# Side-chain replacements in a minibinder against a bacterial amidase domain

The target is an amidase domain-containing protein from an Acidobacteriota bacterium. Its site combines helices, loops and an exposed strand, and the binder is a 71-residue miniprotein. Nothing here has been measured: the structures and outcomes are all computed predictions.

Target sequence: MKHLKIGYFEEHASAPVTAETRDAVRAAASALQGRGMSVEPFDCTWLSEAGDHWWTLFVRLGGELLQKEFKERESEKSSILIFSTRPPSKEELLAAWFQRDVLRLKLEKQMEEFPILLCPVCSVPAFHHGEREWQIGSRRVSYMRAMSYTQWFNLLGNPALVVPVGQSPEGLPIGVQLVGRANEEERLLKVGRELQAAIGSPRLAPMMAMGDLTAAG

Starting binder: GVRITAEADFYKDYAYILVSLERDGKIILALIDVEVEPGAEKTRRQKVRDVDLTFEVERDDEDVDVRVRRN

At the outset, the binder's third strand pairs with the target's backbone at Ser79, Leu81 and Phe83, while its first two strands reach the target's Asp52, Trp55 and Arg145. Each mutant is built on, and compared with, the best design so far, called the working design. In what follows, residues numbered below 50 are the binder's and those above 50 are the target's.

## Q46Y and V48M

With Q46Y and V48M, the binder is predicted to grip the target less well. Gln46 and Val48, on the fourth strand, both rest against the target's Phe83. Bulkier side chains may crowd that ring, but the mutant has no reliable placement to inspect. The starting binder remains the working design.

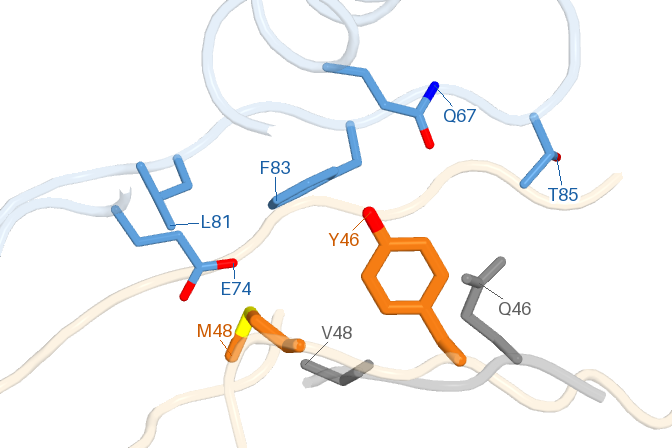
Q46Y and V48M near Leu81 and Phe83, with old side chains gray, new ones orange and target residues blue. The close-ups each come from a single predicted structure, whose polar contacts are dashed; the discussion ignores those that don't recur across predictions.

## Y14N and L31I

Y14N and L31I leave the modelled hold on the target far tighter. On the second strand, Tyr14 lies against the target's Arg86 and hydrogen-bonds to it; the smaller Asn14 keeps that bond and meets Trp55. Ile31 preserves the strand pairing but trades Leu31's contact with Val59 for Ile80 and Met144. Its branched shape, well suited to strands, may fit this nonpolar patch better. Either replacement could be responsible, and both enter the working design.

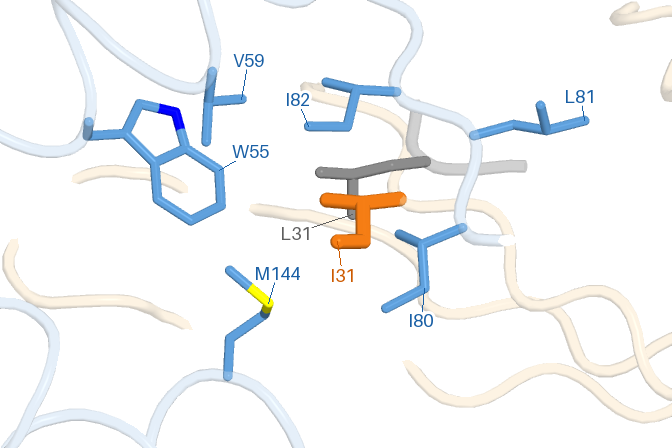
L31I among the target's Trp55, Val59, Ile80 and Met144.

## Y11M and D13N

Swap in Y11M and D13N, and the predicted binding is much weaker. Tyr11, on the first strand, touches the target's Gly51, Trp55, Met144 and Arg145 and hydrogen-bonds to Gln151. Met11 retains only Trp55, and the binder moves. Loop position 13 makes no lasting contact in either form, so the missing tyrosine is the likelier cause. Neither replacement is kept.

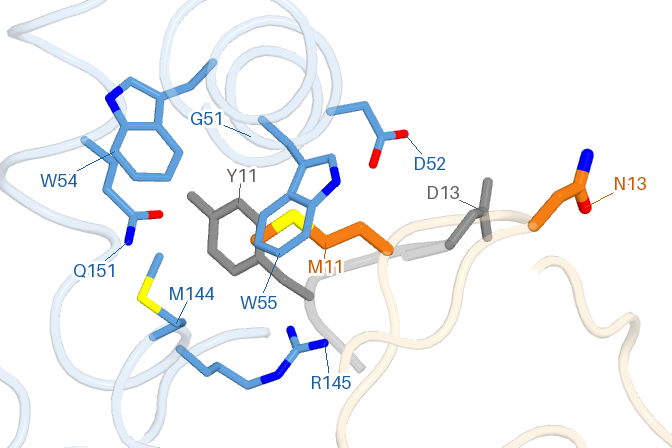
Y11M and D13N with the target's Asp52, Trp55 and Gln151.

## F10Y and Y16F

F10Y and Y16F seem to diminish predicted affinity sharply. Phe16 stays against the target's Trp55 and Met144 but, lacking a hydroxyl, loses Tyr16's hydrogen bonds to Ser142 and the Met144 backbone. Tyr10 forms a backbone hydrogen bond to Arg145, which Phe10 only grazes. The two effects cannot be separated, and the pair is dropped.

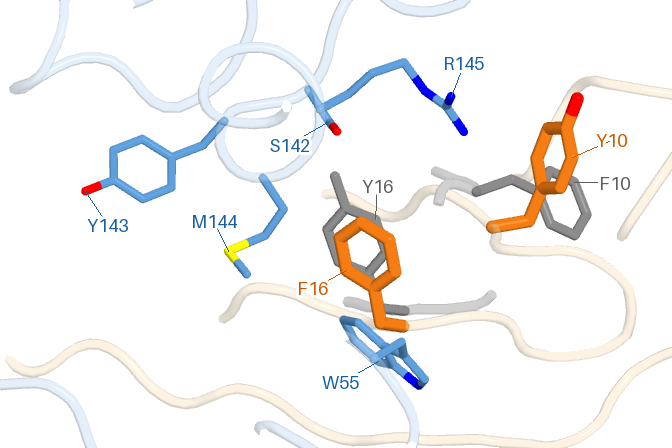
F10Y and Y16F near the target's Trp55, Ser142, Met144 and Arg145.

## T5S and D13N

In the T5S and D13N mutant, the computed interaction is strengthened. Position 5 stays out of the interface. Asp13 has no stable partner, whereas Asn13 hydrogen-bonds to the target's Asp52, and neighboring Asn14 now does too. A neutral amide can donate a hydrogen bond where a carboxylate would be repelled, which plausibly explains the gain, provided Tyr11 is present. Both replacements join the working design.

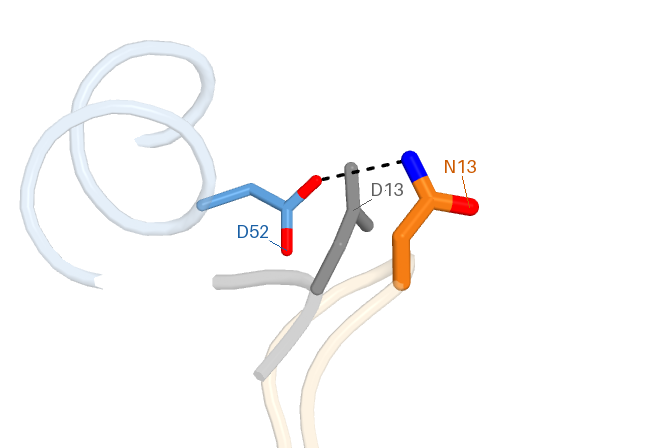
D13N beside the target's Asp52, with the old binder laid onto the new pose.

## Y11M and V48I

The predicted effect of Y11M and V48I is that binding gets much weaker. Met11 touches the target's Gly51, Asp52 and Trp55 but cannot supply tyrosine's hydrogen bond to Gln151. Ile48 loses Val48's contact with Phe83, the binder resettles, and Asn13 stops bonding to Asp52. A second setback with Met11 suggests that the tyrosine matters. The working design stands.

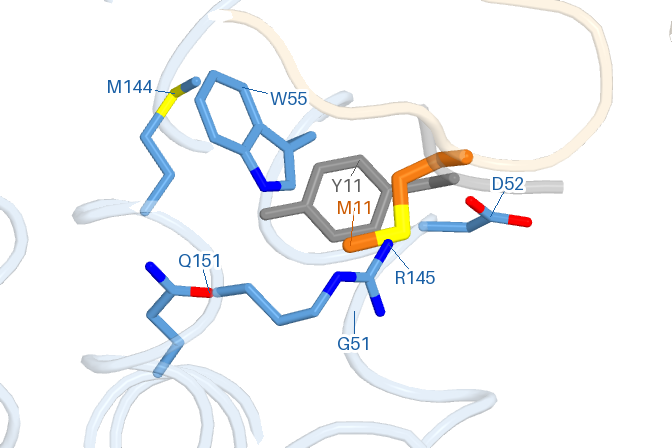
Y11M near the target's Asp52, Trp55 and Gln151.

## S20T and I27R

With S20T and I27R, the modelled grip is far poorer. Ser20 only brushes the target's Gly130, and Thr20 makes no lasting contact. Ile27 pairs with the backbone of Lys77 and Ser79, but Arg27 pairs with Ser78 and Ile80 and sits near the like-charged Arg132. The strand has slipped by one residue, though which replacement moves it is unclear. The mutant is set aside.

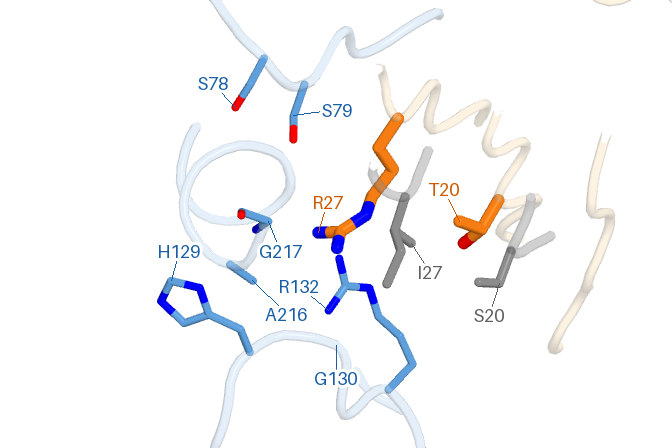
S20T and I27R near the target's Ser78, Ser79, Gly130 and Arg132.

## L29F and R44F

L29F and R44F leave the predicted hold much looser. Leu29, on the pairing strand, nestles against the target's Ile80, Arg132 and Tyr143. Phe29 keeps the backbone bonds but loses Tyr143, perhaps because a rigid ring fits less well. Phe44 gives up Arg44's marginal contacts with Phe83 and Thr85, and Asn13 releases Asp52. Both replacements are discarded.

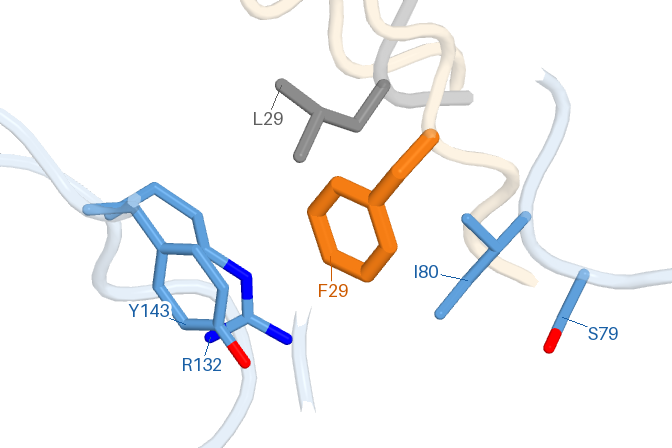
L29F with the target's Ser79, Ile80, Arg132 and Tyr143.

## S5V and V34A

Swap in S5V and V34A, and the binder is expected to be weaker. Position 5 again makes no contact. Val34's backbone hydrogen-bonds to the target's Arg86, and Ala34's does not. Alanine favors strands less than valine, so the end of the third strand may loosen. The working design is unchanged.

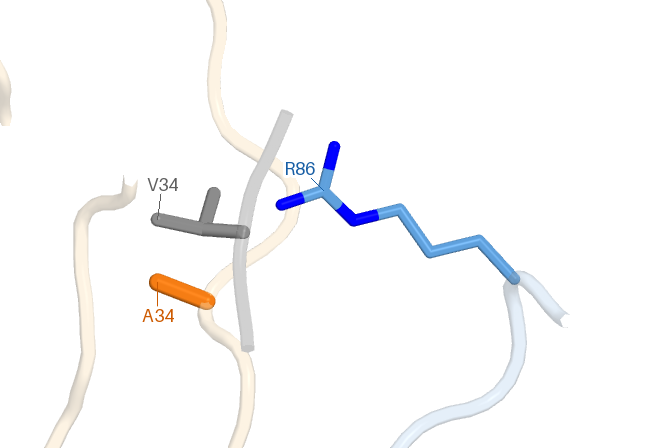
V34A beside the target's Arg86.

## N13D and I31F

N13D and I31F seem to reduce modelled affinity greatly. Asp13 restores a negative charge near the target's Asp52 and loses Asn13's bonds to it. Phe31 pairs with Ile82 and Ser84 instead of Leu81 and Phe83, as though the ring were too large for isoleucine's place. Both may contribute, and neither is kept.

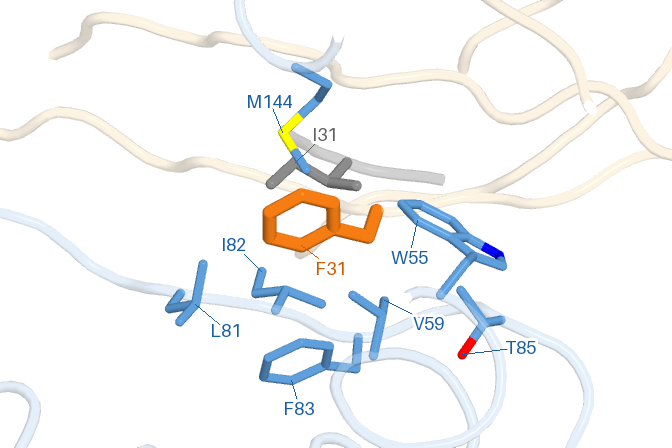
I31F among the target's Trp55, Leu81, Ile82 and Phe83.

## Y16F and I27R

In the Y16F and I27R mutant, the predicted interaction is stronger. Phe16 keeps the target's Trp55 and Met144 while losing the bond to Ser142. Arg27, like Ile27, pairs with Lys77 and Ser79 and touches Gly130, and Asp33 gains contact with Trp55. These contacts do not clearly explain the gain. Each replacement appears earlier in a poorer mutant, so its partners evidently matter. This becomes the working design.

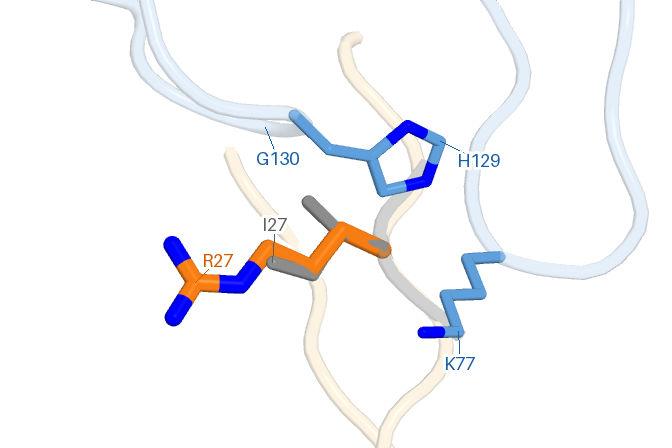
I27R near the target's Lys77, His129 and Gly130.

## E7W and R49G

The expected effect of E7W and R49G is that binding gets far weaker. Glu7, on the first strand, forms a salt bridge with the target's Arg140, and loop residue Arg49 leans on Leu81. Tryptophan removes the charge and glycine removes a side chain, but no dependable complex emerges to show which matters more. The pair is dropped.

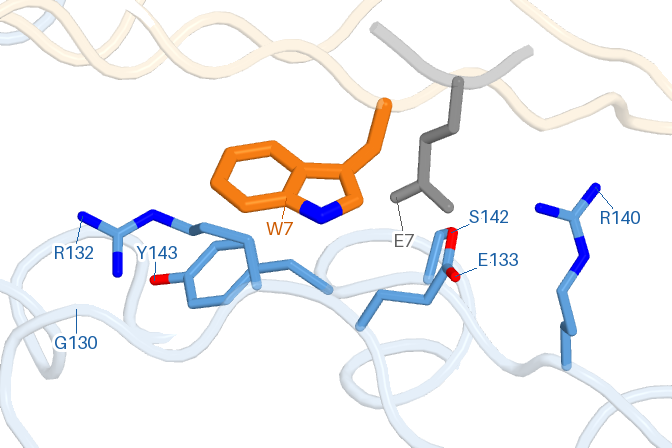
E7W near the target's Glu133, Arg140 and Ser142.

## Y11E and R27Q

With Y11E and R27Q, the computed grip is much worse. Glu11 loses tyrosine's bond to the target's Gln151 and brings a negative charge against Asp52, a probable repulsion. Gln27 pairs with Ser78 and Ile80, again out of step, and Glu7 loses its salt bridge. The working design stands.

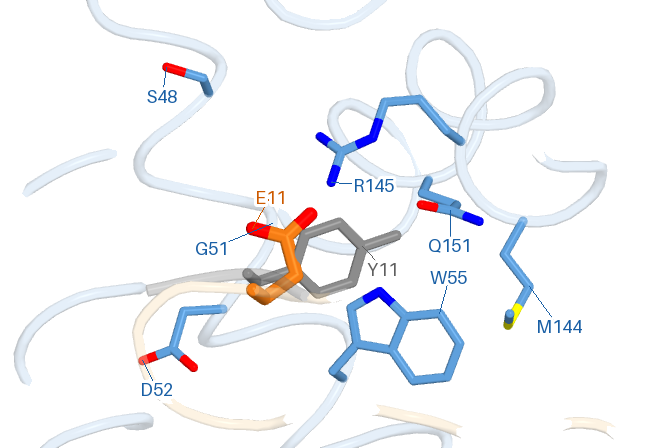
Y11E near the target's Asp52, Trp55 and Gln151.

## N14D and F16Y

N14D and F16Y leave the expected hold far looser. Asn14 hydrogen-bonds to the target's Asp52, Thr56, Arg60 and Arg86 and touches Trp55. Asp14 exchanges this network for salt bridges to the two arginines, while Tyr16 regains the Ser142 bond. An amide both donates and accepts hydrogen bonds, so it probably suits this mixed-charge site better than an acid. Neither replacement is kept.

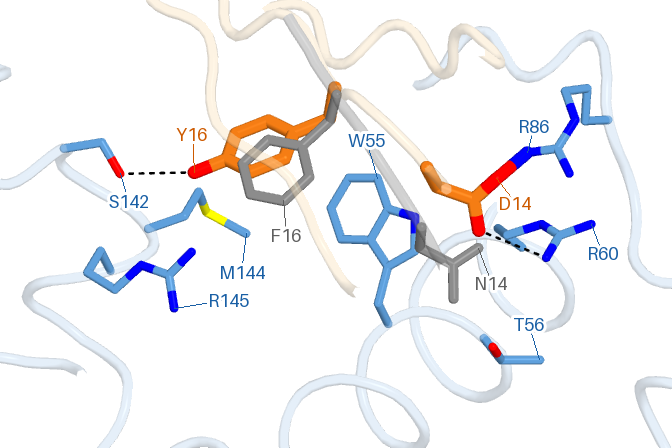
N14D and F16Y near the target's Trp55, Arg60, Arg86 and Ser142.

## L18Y and R27D

Swap in L18Y and R27D, and the predicted binding is far weaker. Leu18, on the second strand, lies against the target's Ser142 and Met144, where tyrosine may be too large. Aspartate, a poor strand former, could disturb pairing at position 27. Without a trustworthy placement these remain guesses, and the mutant is set aside.

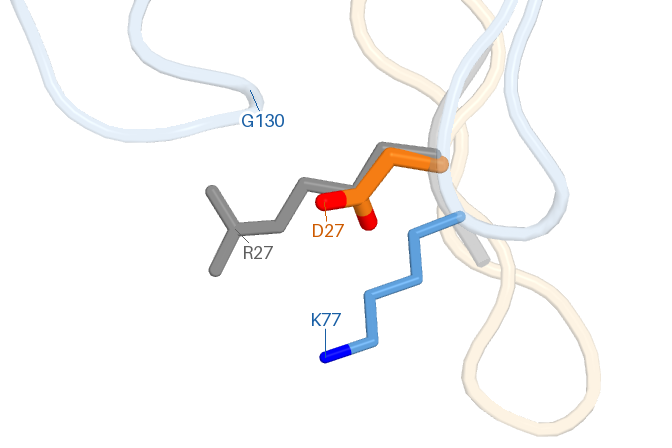
R27D near the target's Lys77 and Gly130, with the mutant laid onto the earlier design's pose.

## E7K and F16W

E7K and F16W seem to lower computed affinity steeply. Lys7 touches the target's Glu133 but forfeits Glu7's salt bridge to Arg140. Trp16 still meets Trp55 and Met144, yet Tyr11 loses Trp55 and Gln151, possibly displaced by the larger ring. Both replacements are discarded.

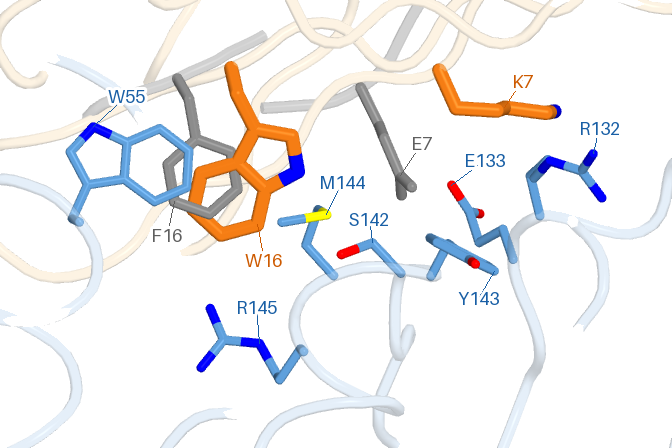
E7K and F16W near the target's Trp55, Glu133 and Met144.

## V34P and Q46N

In the V34P and Q46N mutant, the modelled interaction is greatly weakened. Proline may distort the backbone where Val34 bonds to the target's Arg86, and asparagine may be too short to reach Phe83 as Gln46 does. The complex is too uncertain to confirm either idea, and the working design stays.

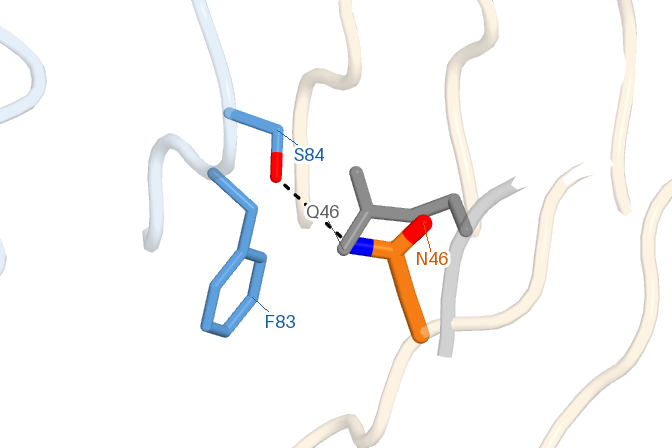
Q46N near the target's Phe83 and Ser84.

## D9A and I28V

The predicted effect of D9A and I28V is that binding gets much weaker. Asp9, on the first strand, hydrogen-bonds to the target's Ser142 and forms a salt bridge with Arg145; alanine's side chain can do neither. Valine shortens the side chain that Ile28 rests on Leu81. No reliable placement is found, so the blame cannot be divided, and neither is kept.

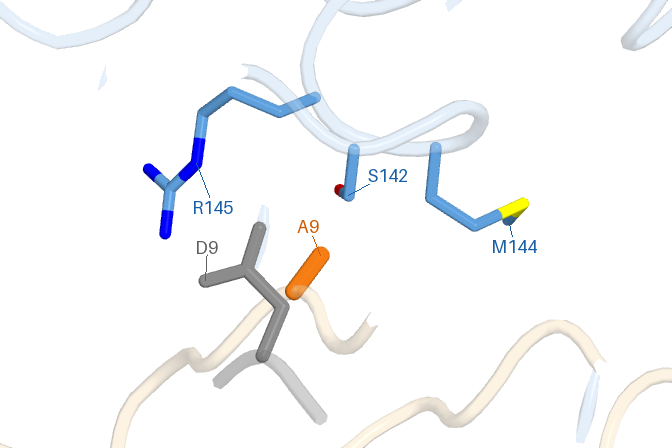
D9A near the target's Ser142 and Arg145, with the mutant laid onto the earlier design's pose.

## What the target wants from a binder

The best design carries T5S, D13N, Y14N, Y16F, I27R and L31I. It has a confidently modelled interface and is predicted to bind far better than the starting binder.

Final binder: GVRISAEADFYKNNAFILVSLERDGKRILAIIDVEVEPGAEKTRRQKVRDVDLTFEVERDDEDVDVRVRRN

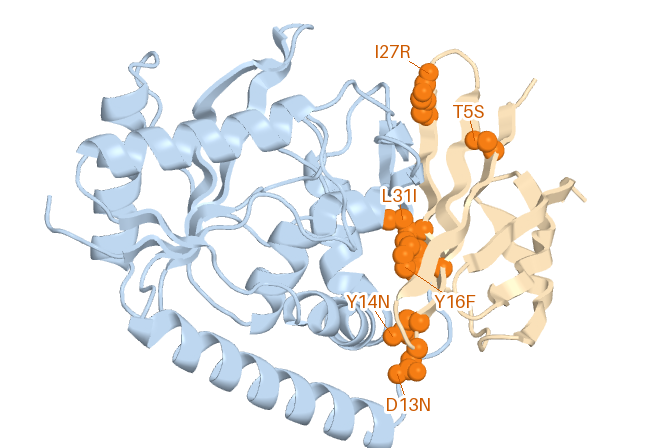
The final complex, with the target pale blue, the binder pale orange and side chains that differ from the start as orange spheres.

Because replacements come in pairs, preferences at single positions are inferences. The predictions favor a strand whose positions 27, 29 and 31 pair in register with the target's Lys77 to Phe83, with leucine at 29, isoleucine at 31 and valine at 34. Arginine serves at 27, depending on its partners. The binder's Ile28, Gln46 and Val48 cover the target's Leu81 and Phe83.

Around the target's Asp52 and Trp55, the predictions favor tyrosine at 11, neutral amides at 13 and 14, and an aromatic ring smaller than tryptophan at 16. Acids suit positions 7 and 9, facing the target's Arg140 and Arg145. The predictions disfavor acids near Asp52, bulky rings at 18, 29 and 31, and changes that push the paired strands out of step.